Antibody mutations against a DUF1876 domain-containing protein

An aspartate on a helix of the target was the most distinctive residue of the site, with serine, arginine and tyrosine side chains of the starting antibody converging on it. The target was a DUF1876 domain-containing protein from Geodermatophilaceae, possibly one domain of it, and the binder was an antibody Fv. All structures and effects described here were computed predictions, plausible but never verified by measurement.

Target sequence: MDATKNWTVTIEISEHDGHTRAVAKLHTGKNDEIAGLGFARLNPVDKDVPDIGDEIAAARALSDLSRRLLGTATDDIEQNSGAPAHLVM

Starting design: VH: EVQLVESGGGLVQPGGSLRLSCAASGYDILLGSMHWVRQAPGKGLEWVARVKTYNGIASYNQKFKGRFTLSVDNSKNTAYLQMNSLRAEDTAVYYCARGVSLWWGQGTLVTVSS VL: DIQMTQSPSSLSASVGDRVTITCRSSQSLLNSNGNNHLHWYQQKPGKAPKLLIYTADKLESGVPSRFSGSGSGTDFTLTISSLQPEDFATYFCSQTSKGPLTFGQGTKVEIK

The two are predicted to dock like this:
Amino acid sequence: MDATKNWTVTIEISEHDGHTRAVAKLHTGKNDEIAGLGFARLNPVDKDVPDIGDEIAAARALSDLSRRLLGTATDDIEQNSGAPAHLVM
Amino acid sequence: EVQLVESGGGLVQPGGSLRLSCAASGYDILLGSMHWVRQAPGKGLEWVARVKTYNGIASYNQKFKGRFTLSVDNSKNTAYLQMNSLRAEDTAVYYCARGVSLWWGQGTLVTVSS
Amino acid sequence: DIQMTQSPSSLSASVGDRVTITCRSSQSLLNSNGNNHLHWYQQKPGKAPKLLIYTADKLESGVPSRFSGSGSGTDFTLTISSLQPEDFATYFCSQTSKGPLTFGQGTKVEIK
């Protein structure tokens, strides 16, 4: 391997009245347009444990970001090749 | 299996609006681009617009002068074409299609008539 | 925009005939990796278009082998080696190389 690239994901979490929203942004140094969103609503019995909402929302935001990144890769492959791309996990 | 199903077509008066839906199943709509293409009765195919579903960025055929807007609802695995200020010449079957080599849905008919 | 011109506009042929349809683009569709961004579709009456051939010469899955594509740059051909009754349809080419997607005007194939 001749080079190393470093990408950073930042997760911003906001909480309001048992509702949690997470935004996961990918930073590659070139194009920071891609972000994933995740939401969680705490069960009433869990309202005094906000970490549960944070964990769920963050996981969902990361999952959404991953899907959108794969979409970018699929589109880029298709644009380059002119052919259908079927990325496999 | 992968399916794209358009809906929301119908009869509308000139100047009216319609929102077309393209529901995807068997395939994650965020994986690539979605196109809308139309075909007037007895005519050829005309590209309408493209949306990069993964970031929401869209591009449009200039012919439509901002009357059409694309959007994506990730939670419903569905893309939308909002059509405003409709004219008689917008009468056509509207197809959604995915990918660069285009995999087509069945189409939905829009009729603009007094 | 890249203009796509098909020939002929229509044709009538018998079952078993070899049929060729041509598509010409106003600009080269060949990209730097050797692929032509030219695709062929079949549309039966009352149905949506169906992908037959992608990148000029690659057969889509499930498409009968009597269909083939050839050509490069600006001149492309769709061939049906032995026409069958189910091949009654209109055929379109499209380009995805540059700018807005554009389509040929279509070629209607009628079976006697």

Numbering is sequential along each chain. Antibody residues are labelled heavy or light, and all others belong to the target. The aspartate was Asp75, held by heavy Ser33, Arg50 and Tyr54. Heavy CDR-H1 met the same helix around Arg67, while the light chain covered its end, at Asn80 and Ser81, and the following loop through Pro84. Each mutant was made from the best design so far, called the reference.

The first mutant combined heavy S101G, heavy L102D and light D57S, which together seemed favorable to predicted binding. In CDR-H3, heavy Ser101 had rested against Pro84, whereas the glycine made no lasting contact. Heavy Leu102 had contributed no steady contact, but the aspartate reached Pro84 and hydrogen-bonded to His86, despite lying near the similarly charged Glu78. Heavy Val100 gained Pro84 while losing Gly82 and its backbone hydrogen bond to Glu78. Light position 57 stayed out of contact. A polar partner for His86 was a plausible source of the gain, though no mutation was isolated. This mutant became the reference.

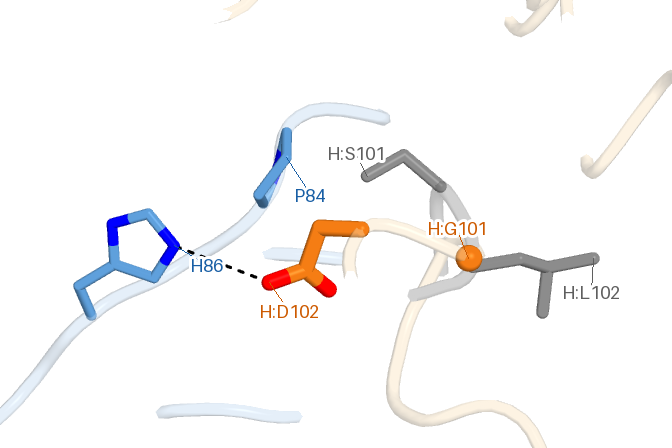
Heavy L102D and S101G near Pro84 and His86, with the old binder laid onto the new pose, old side chains in gray, new ones in orange and target residues in blue. Each close-up shows one of several predicted models, with close polar atoms joined by dashes; a bond that most other predictions lack is treated as absent in the text.

What heavy L30P with heavy G32S produced was weaker predicted binding. In CDR-H1, heavy Leu30 had lain against Arg67 and Arg68, and proline kept only Arg67. The serine merely brushed Thr74. Heavy Asp28 and Leu31 picked up contacts, but heavy Asn74, in the framework, lost its hydrogen bond to Arg67. Proline may have covered the long arginine side chains less well, or constrained the loop.

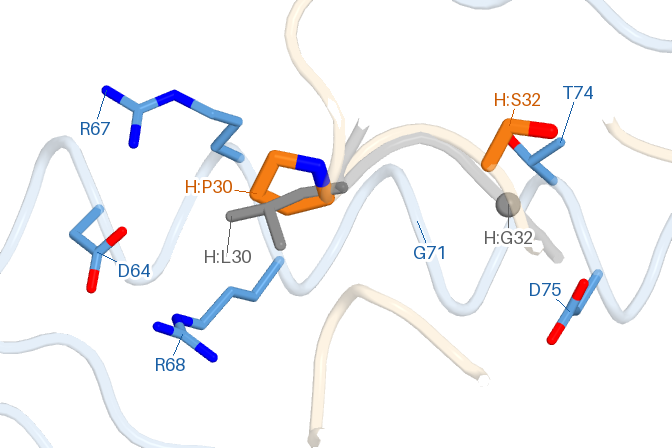
Heavy L30P and G32S beside Arg67, Arg68, Gly71, Thr74 and Asp75.

The modeled complex suggested that heavy L31R, heavy S33A and light N35D loosened binding relative to the reference. The arginine traded the leucine's contact with Leu70 for a hydrogen bond to the Leu87 backbone. Alanine, lacking a hydroxyl, gave up the bond to Asp75. In CDR-L1, the aspartate lost the asparagine's bond to the Ser81 backbone, as expected if a hydrogen donor was needed there. Heavy Asn74 again let go of Arg67.

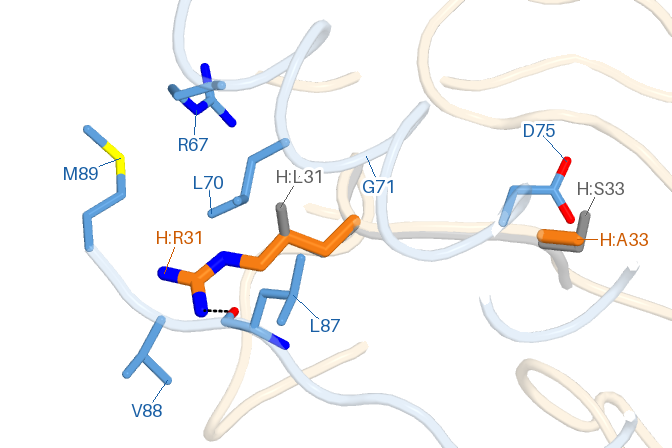
Heavy L31R and S33A with Arg67, Leu70, Asp75 and Leu87.

Heavy L31Q and heavy D102E, placed in the reference, appeared favorable to computed binding. Glutamine preserved the contact with Leu70 and added a hydrogen bond to the Arg67 backbone, its carbon stem and amide tip each finding a use. Glutamate kept Pro84 and the bond to His86, lay against the histidine as well, and no longer crowded the charge of Glu78. Heavy Arg98 gained a hydrogen bond to the Ala85 backbone, and heavy Val100 recovered its bond to Glu78. Both mutations were carried forward as the new reference.

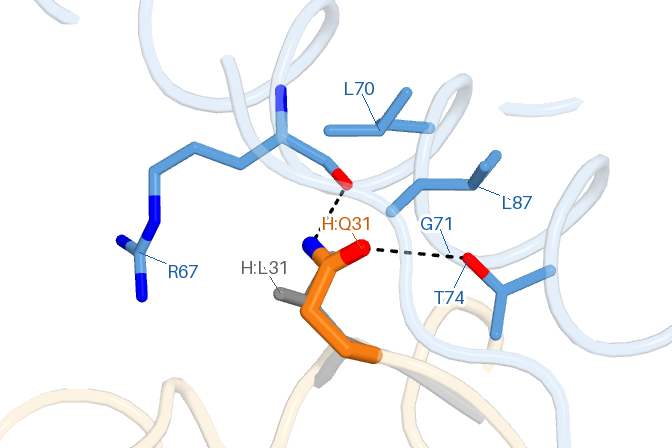
Heavy L31Q among Arg67, Leu70, Gly71, Thr74 and Leu87.

Heavy S33G, heavy V100L and light Y54F together produced weaker predicted binding. Glycine removed the serine's hydrogen bond to Asp75. Leucine added Ala83 to the valine's contacts with Glu78 and Pro84, but lost the backbone bond to Glu78, and heavy Glu102 came away from Pro84. In the light framework, phenylalanine covered Ala83 and Pro84 as tyrosine had, so the heavy mutations were the likelier cause.

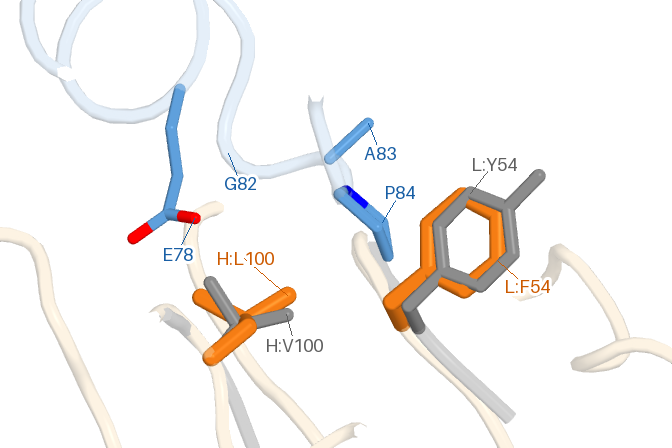
Heavy V100L and light Y54F around Glu78, Gly82, Ala83 and Pro84.

In the model, heavy L30M, heavy V100L and light N35D greatly loosened binding. Methionine retained both Arg67 and Arg68. The leucine at heavy 100 touched Ala83 and Pro84 but lost Glu78 altogether, and heavy Glu102 again left Pro84. Light Asp35 sat against Ser81 without bonding to its backbone. Poorer fit in CDR-H3 and the missing donor may have compounded each other.

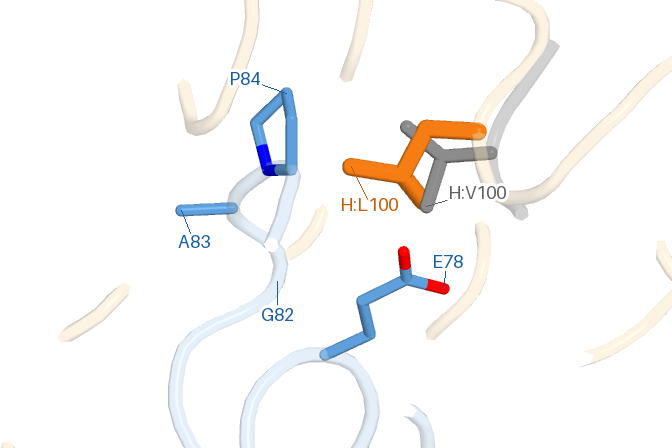
Heavy V100L with Glu78, Gly82, Ala83 and Pro84.

It seemed that heavy R50D, heavy Y54F and light N31D were unfavorable to predicted binding. The CDR-H2 mutations removed the arginine's salt bridge and the tyrosine's hydrogen bond to Asp75, although the ring still lay along Arg68, Gly71 and Thr72. Heavy Lys52 formed a substitute bridge to Asp75, evidently without making up the loss. Light Asp31 lost the bond to the Asn80 backbone, and the bonds from light Asn35 to Ser81 and heavy Val100 to Glu78 also went. Acids probably suited neither a carboxylate nor the exposed carbonyls at a helix end.

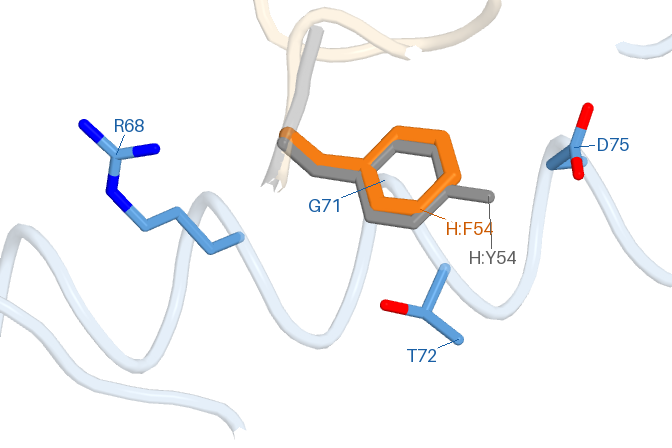
Heavy Y54F along Arg68, Gly71, Thr72 and Asp75.

What heavy D28E with heavy L30Y produced was much weaker computed binding. Glutamate maintained the aspartate's salt bridge with Arg67. Tyrosine kept the leucine's contacts with Arg67 and Arg68 and added a hydrogen bond to Asp64. The contacts did not explain this result.

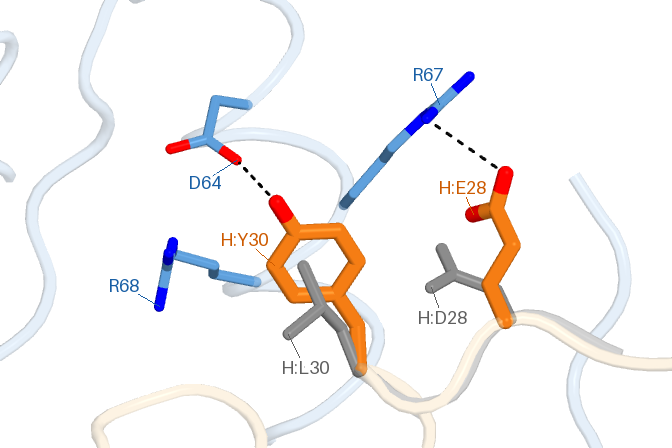
Heavy L30Y and D28E facing Asp64, Arg67 and Arg68.

The modeled complex suggested that heavy G32D, heavy R50K and heavy V100I loosened binding severely. Where glycine had only skimmed the helix, aspartate pressed against Thr74 and brought negative charge close to Asp75 and Glu78. Lysine failed to reproduce the arginine's bridge to Asp75, so positive charge alone seemed insufficient. Isoleucine left Glu78 for Ala83 while keeping Pro84. Heavy Gln31 gained a backbone bond to Thr74, but heavy Arg98 and light Asn35 lost their hydrogen bonds.

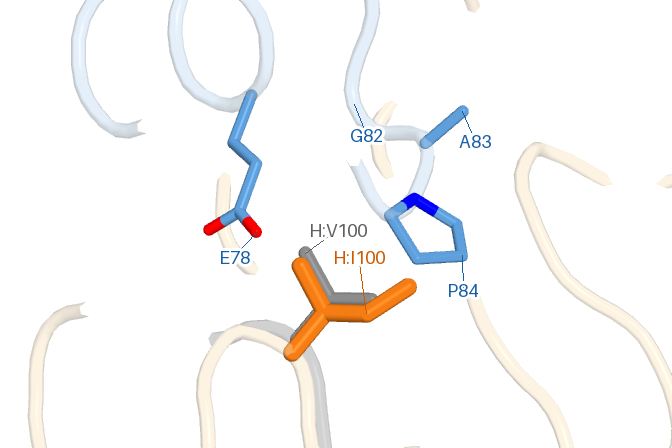
Heavy V100I near Glu78, Gly82, Ala83 and Pro84.

Heavy Q31A, heavy N55S and light H37D were predicted to be unfavorable to binding. Alanine was too short to keep Leu70 or the bond to the Arg67 backbone. Heavy position 55 only grazed Arg68 with either side chain. Light His37 had covered Gly82, which the aspartate scarcely reached, and light Asn31 moved its bond from Asn80 to Ser81. The shorter side chains probably left the target less well covered.

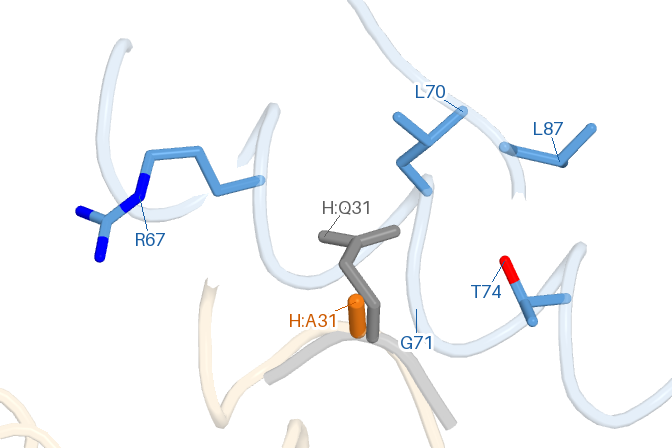
Heavy Q31A beside Arg67, Leu70, Gly71 and Thr74.

Heavy Q31Y, heavy S33K and light N33Y produced weaker modeled binding. The heavy tyrosine lay against Arg67, Leu70 and Leu87 but lacked the glutamine's hydrogen bond. Lysine bridged to Asp75 and Glu78 and bonded to Gln79, yet heavy Arg50 lost Asp75, heavy Val100 its bond to Glu78, and heavy Glu102 its close fit against His86. The light tyrosine touched Asn80 without the asparagine's backbone bond, though neighboring light residues formed new ones. The added contacts apparently displaced better ones.

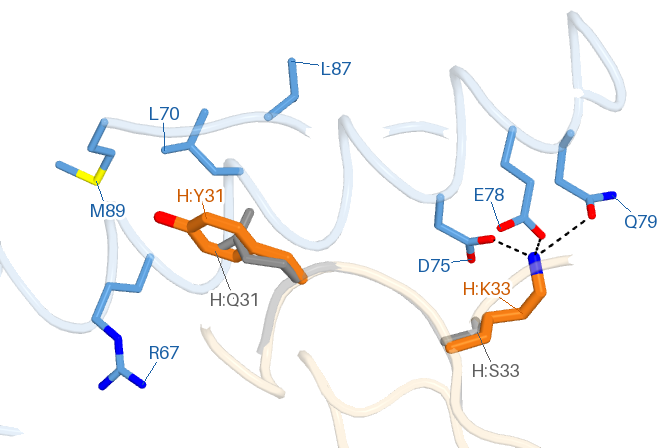
Heavy Q31Y and S33K with Arg67, Leu70, Asp75, Glu78, Gln79 and Leu87.

The model suggested that heavy E102D with light K58T left binding essentially unchanged. Aspartate kept Pro84 and the hydrogen bond to His86, but again sat near Glu78. The bonds from heavy Arg98 to Ala85 and heavy Val100 to Glu78 disappeared at little apparent cost. Light position 58, in CDR-L2, had no steady contact before or after. The reference was retained.

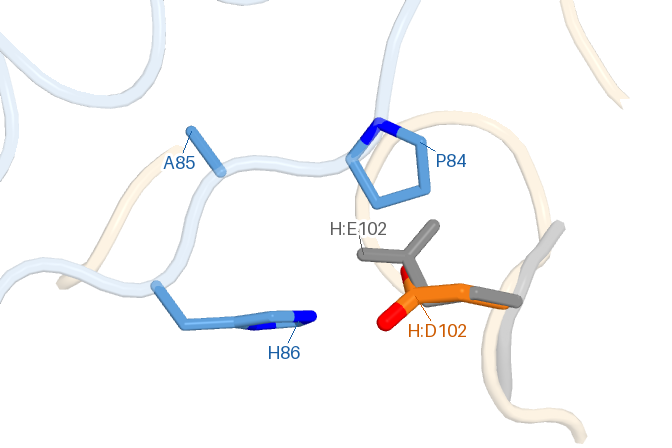
Heavy E102D near Pro84, Ala85 and His86.

Heavy D28W, heavy R50Y and light N33D seemed strongly unfavorable to predicted binding. The mutant could not be placed reliably on the target, so its contacts were unknown. The replaced residues had supplied salt bridges to Arg67 and Asp75 and a hydrogen bond to the Asn80 backbone. Neutral rings and an acid were unlikely to reproduce these.

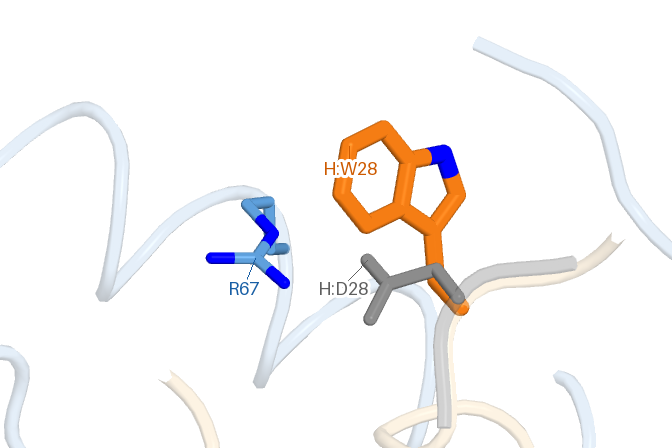
Heavy D28W beside Arg67, with the mutant laid onto the earlier design's pose.

What heavy E102D with light E60Q produced was practically unaltered computed binding. Aspartate again held Pro84 and His86, while heavy Arg98 lost Ala85. Light position 60 remained at the fringe of Pro84. Either acid thus seemed adequate at heavy 102, hinting that heavy Gln31 accounted for more of their earlier joint gain. The reference stayed.

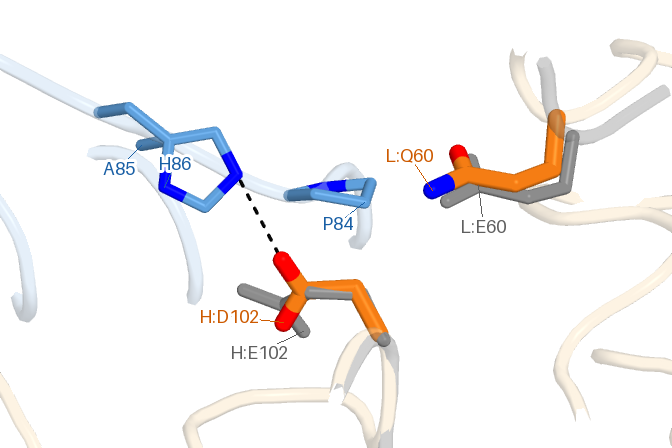
Heavy E102D and light E60Q around Pro84, Ala85 and His86.

The modeled complex indicated that heavy G32N, light N33Q and light T55I loosened binding. The new asparagine bonded to the Ala85 backbone, while heavy Arg98 lost that partner and heavy Glu102 lost its bond to His86. Light Gln33 touched Asn80 without the backbone bond, suggesting that amide length mattered. Isoleucine covered Gly82 and Ala83 as threonine had. A side chain at heavy 32 may have disturbed CDR-H3.

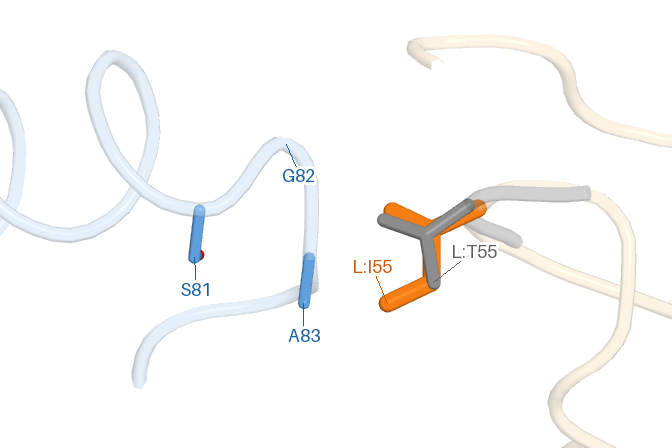
Light T55I next to Ser81, Gly82 and Ala83.

It seemed that heavy G32L, heavy K52P and heavy G99N were highly unfavorable to predicted binding. No trustworthy arrangement of the complex emerged. Both glycines had lain close to the helix, heavy Gly99 by Glu78, and may have left no room for side chains. Proline also removed the lysine that had formed a salt bridge with Asp32 in a target loop.

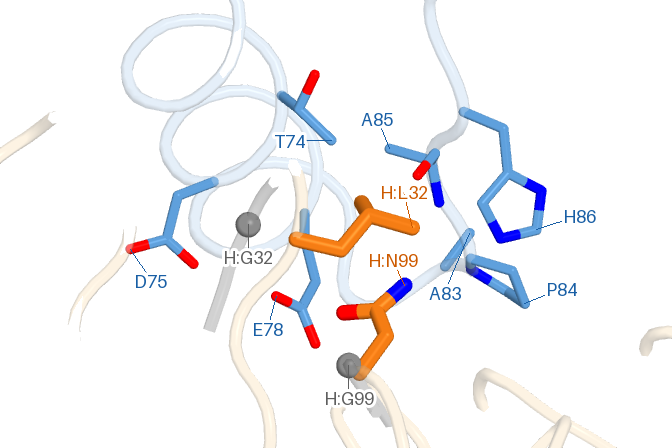
Heavy G32L and G99N near Thr74, Asp75, Glu78 and Pro84, with the mutant laid onto the earlier design's pose.

Heavy Y54R, heavy V100Y and light N33L produced far weaker predicted binding, and the model settled on no dependable pose. The mutations removed the ring spanning Arg68 to Asp75, put bulk where valine had fitted between Glu78 and Pro84, and took away a donor to Asn80. Any of these could have contributed.

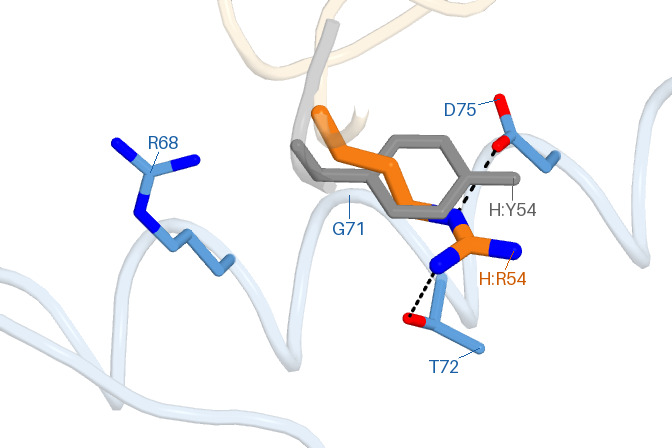
Heavy Y54R with Arg68, Gly71, Thr72 and Asp75.

The model suggested that heavy R98P, heavy V100G and light N35D loosened binding greatly, again leaving the placement uncertain. The original residues had bonded to the Ala85 backbone, Glu78 and the Ser81 backbone, respectively. Proline and glycine may also have reshaped the short CDR-H3.

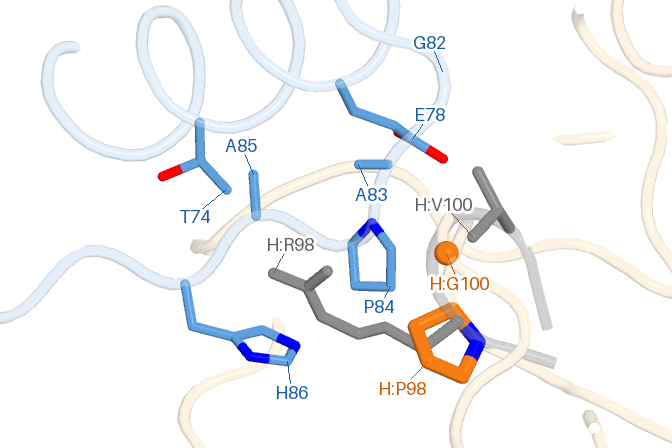
Heavy V100G and R98P near Glu78, Pro84 and Ala85, with the mutant laid onto the earlier design's pose.

The best design overall was the fourth mutant, differing from the start by heavy L31Q, S101G and L102E and light D57S. It was predicted to bind better than the starting design, with moderate confidence in the interface.

Final design: VH: EVQLVESGGGLVQPGGSLRLSCAASGYDILQGSMHWVRQAPGKGLEWVARVKTYNGIASYNQKFKGRFTLSVDNSKNTAYLQMNSLRAEDTAVYYCARGVGEWWGQGTLVTVSS VL: DIQMTQSPSSLSASVGDRVTITCRSSQSLLNSNGNNHLHWYQQKPGKAPKLLIYTASKLESGVPSRFSGSGSGTDFTLTISSLQPEDFATYFCSQTSKGPLTFGQGTKVEIK

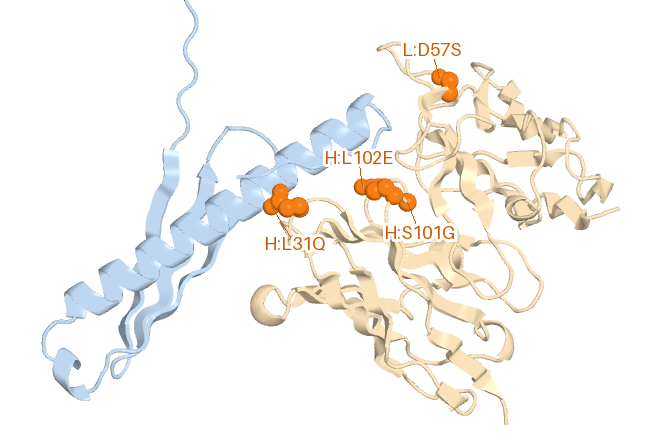
The whole final complex, with the target in pale blue, the binder in pale orange and side chains differing from the start as orange spheres.

Since mutations always came in groups, the preferences at single positions remained inferences. Along the helix, the predictions favored heavy Asp28 opposite Arg67, heavy Leu30 across Arg67 and Arg68, and heavy Gln31 for both Leu70 and the Arg67 backbone. Around Asp75 they favored the small hydroxyl of heavy Ser33, the guanidinium of heavy Arg50 and the ring and hydroxyl of heavy Tyr54. At the helix end they favored short amide donors at light 31, 33 and 35. The following loop suited light His37 and Thr55, an aromatic ring at light 54, a compact valine at heavy 100 and either acid at heavy 102 for His86. The predictions argued against any side chain tried at heavy 32, larger residues at heavy 100, acids facing Asp75 or the helix end, and new contacts that displaced established ones.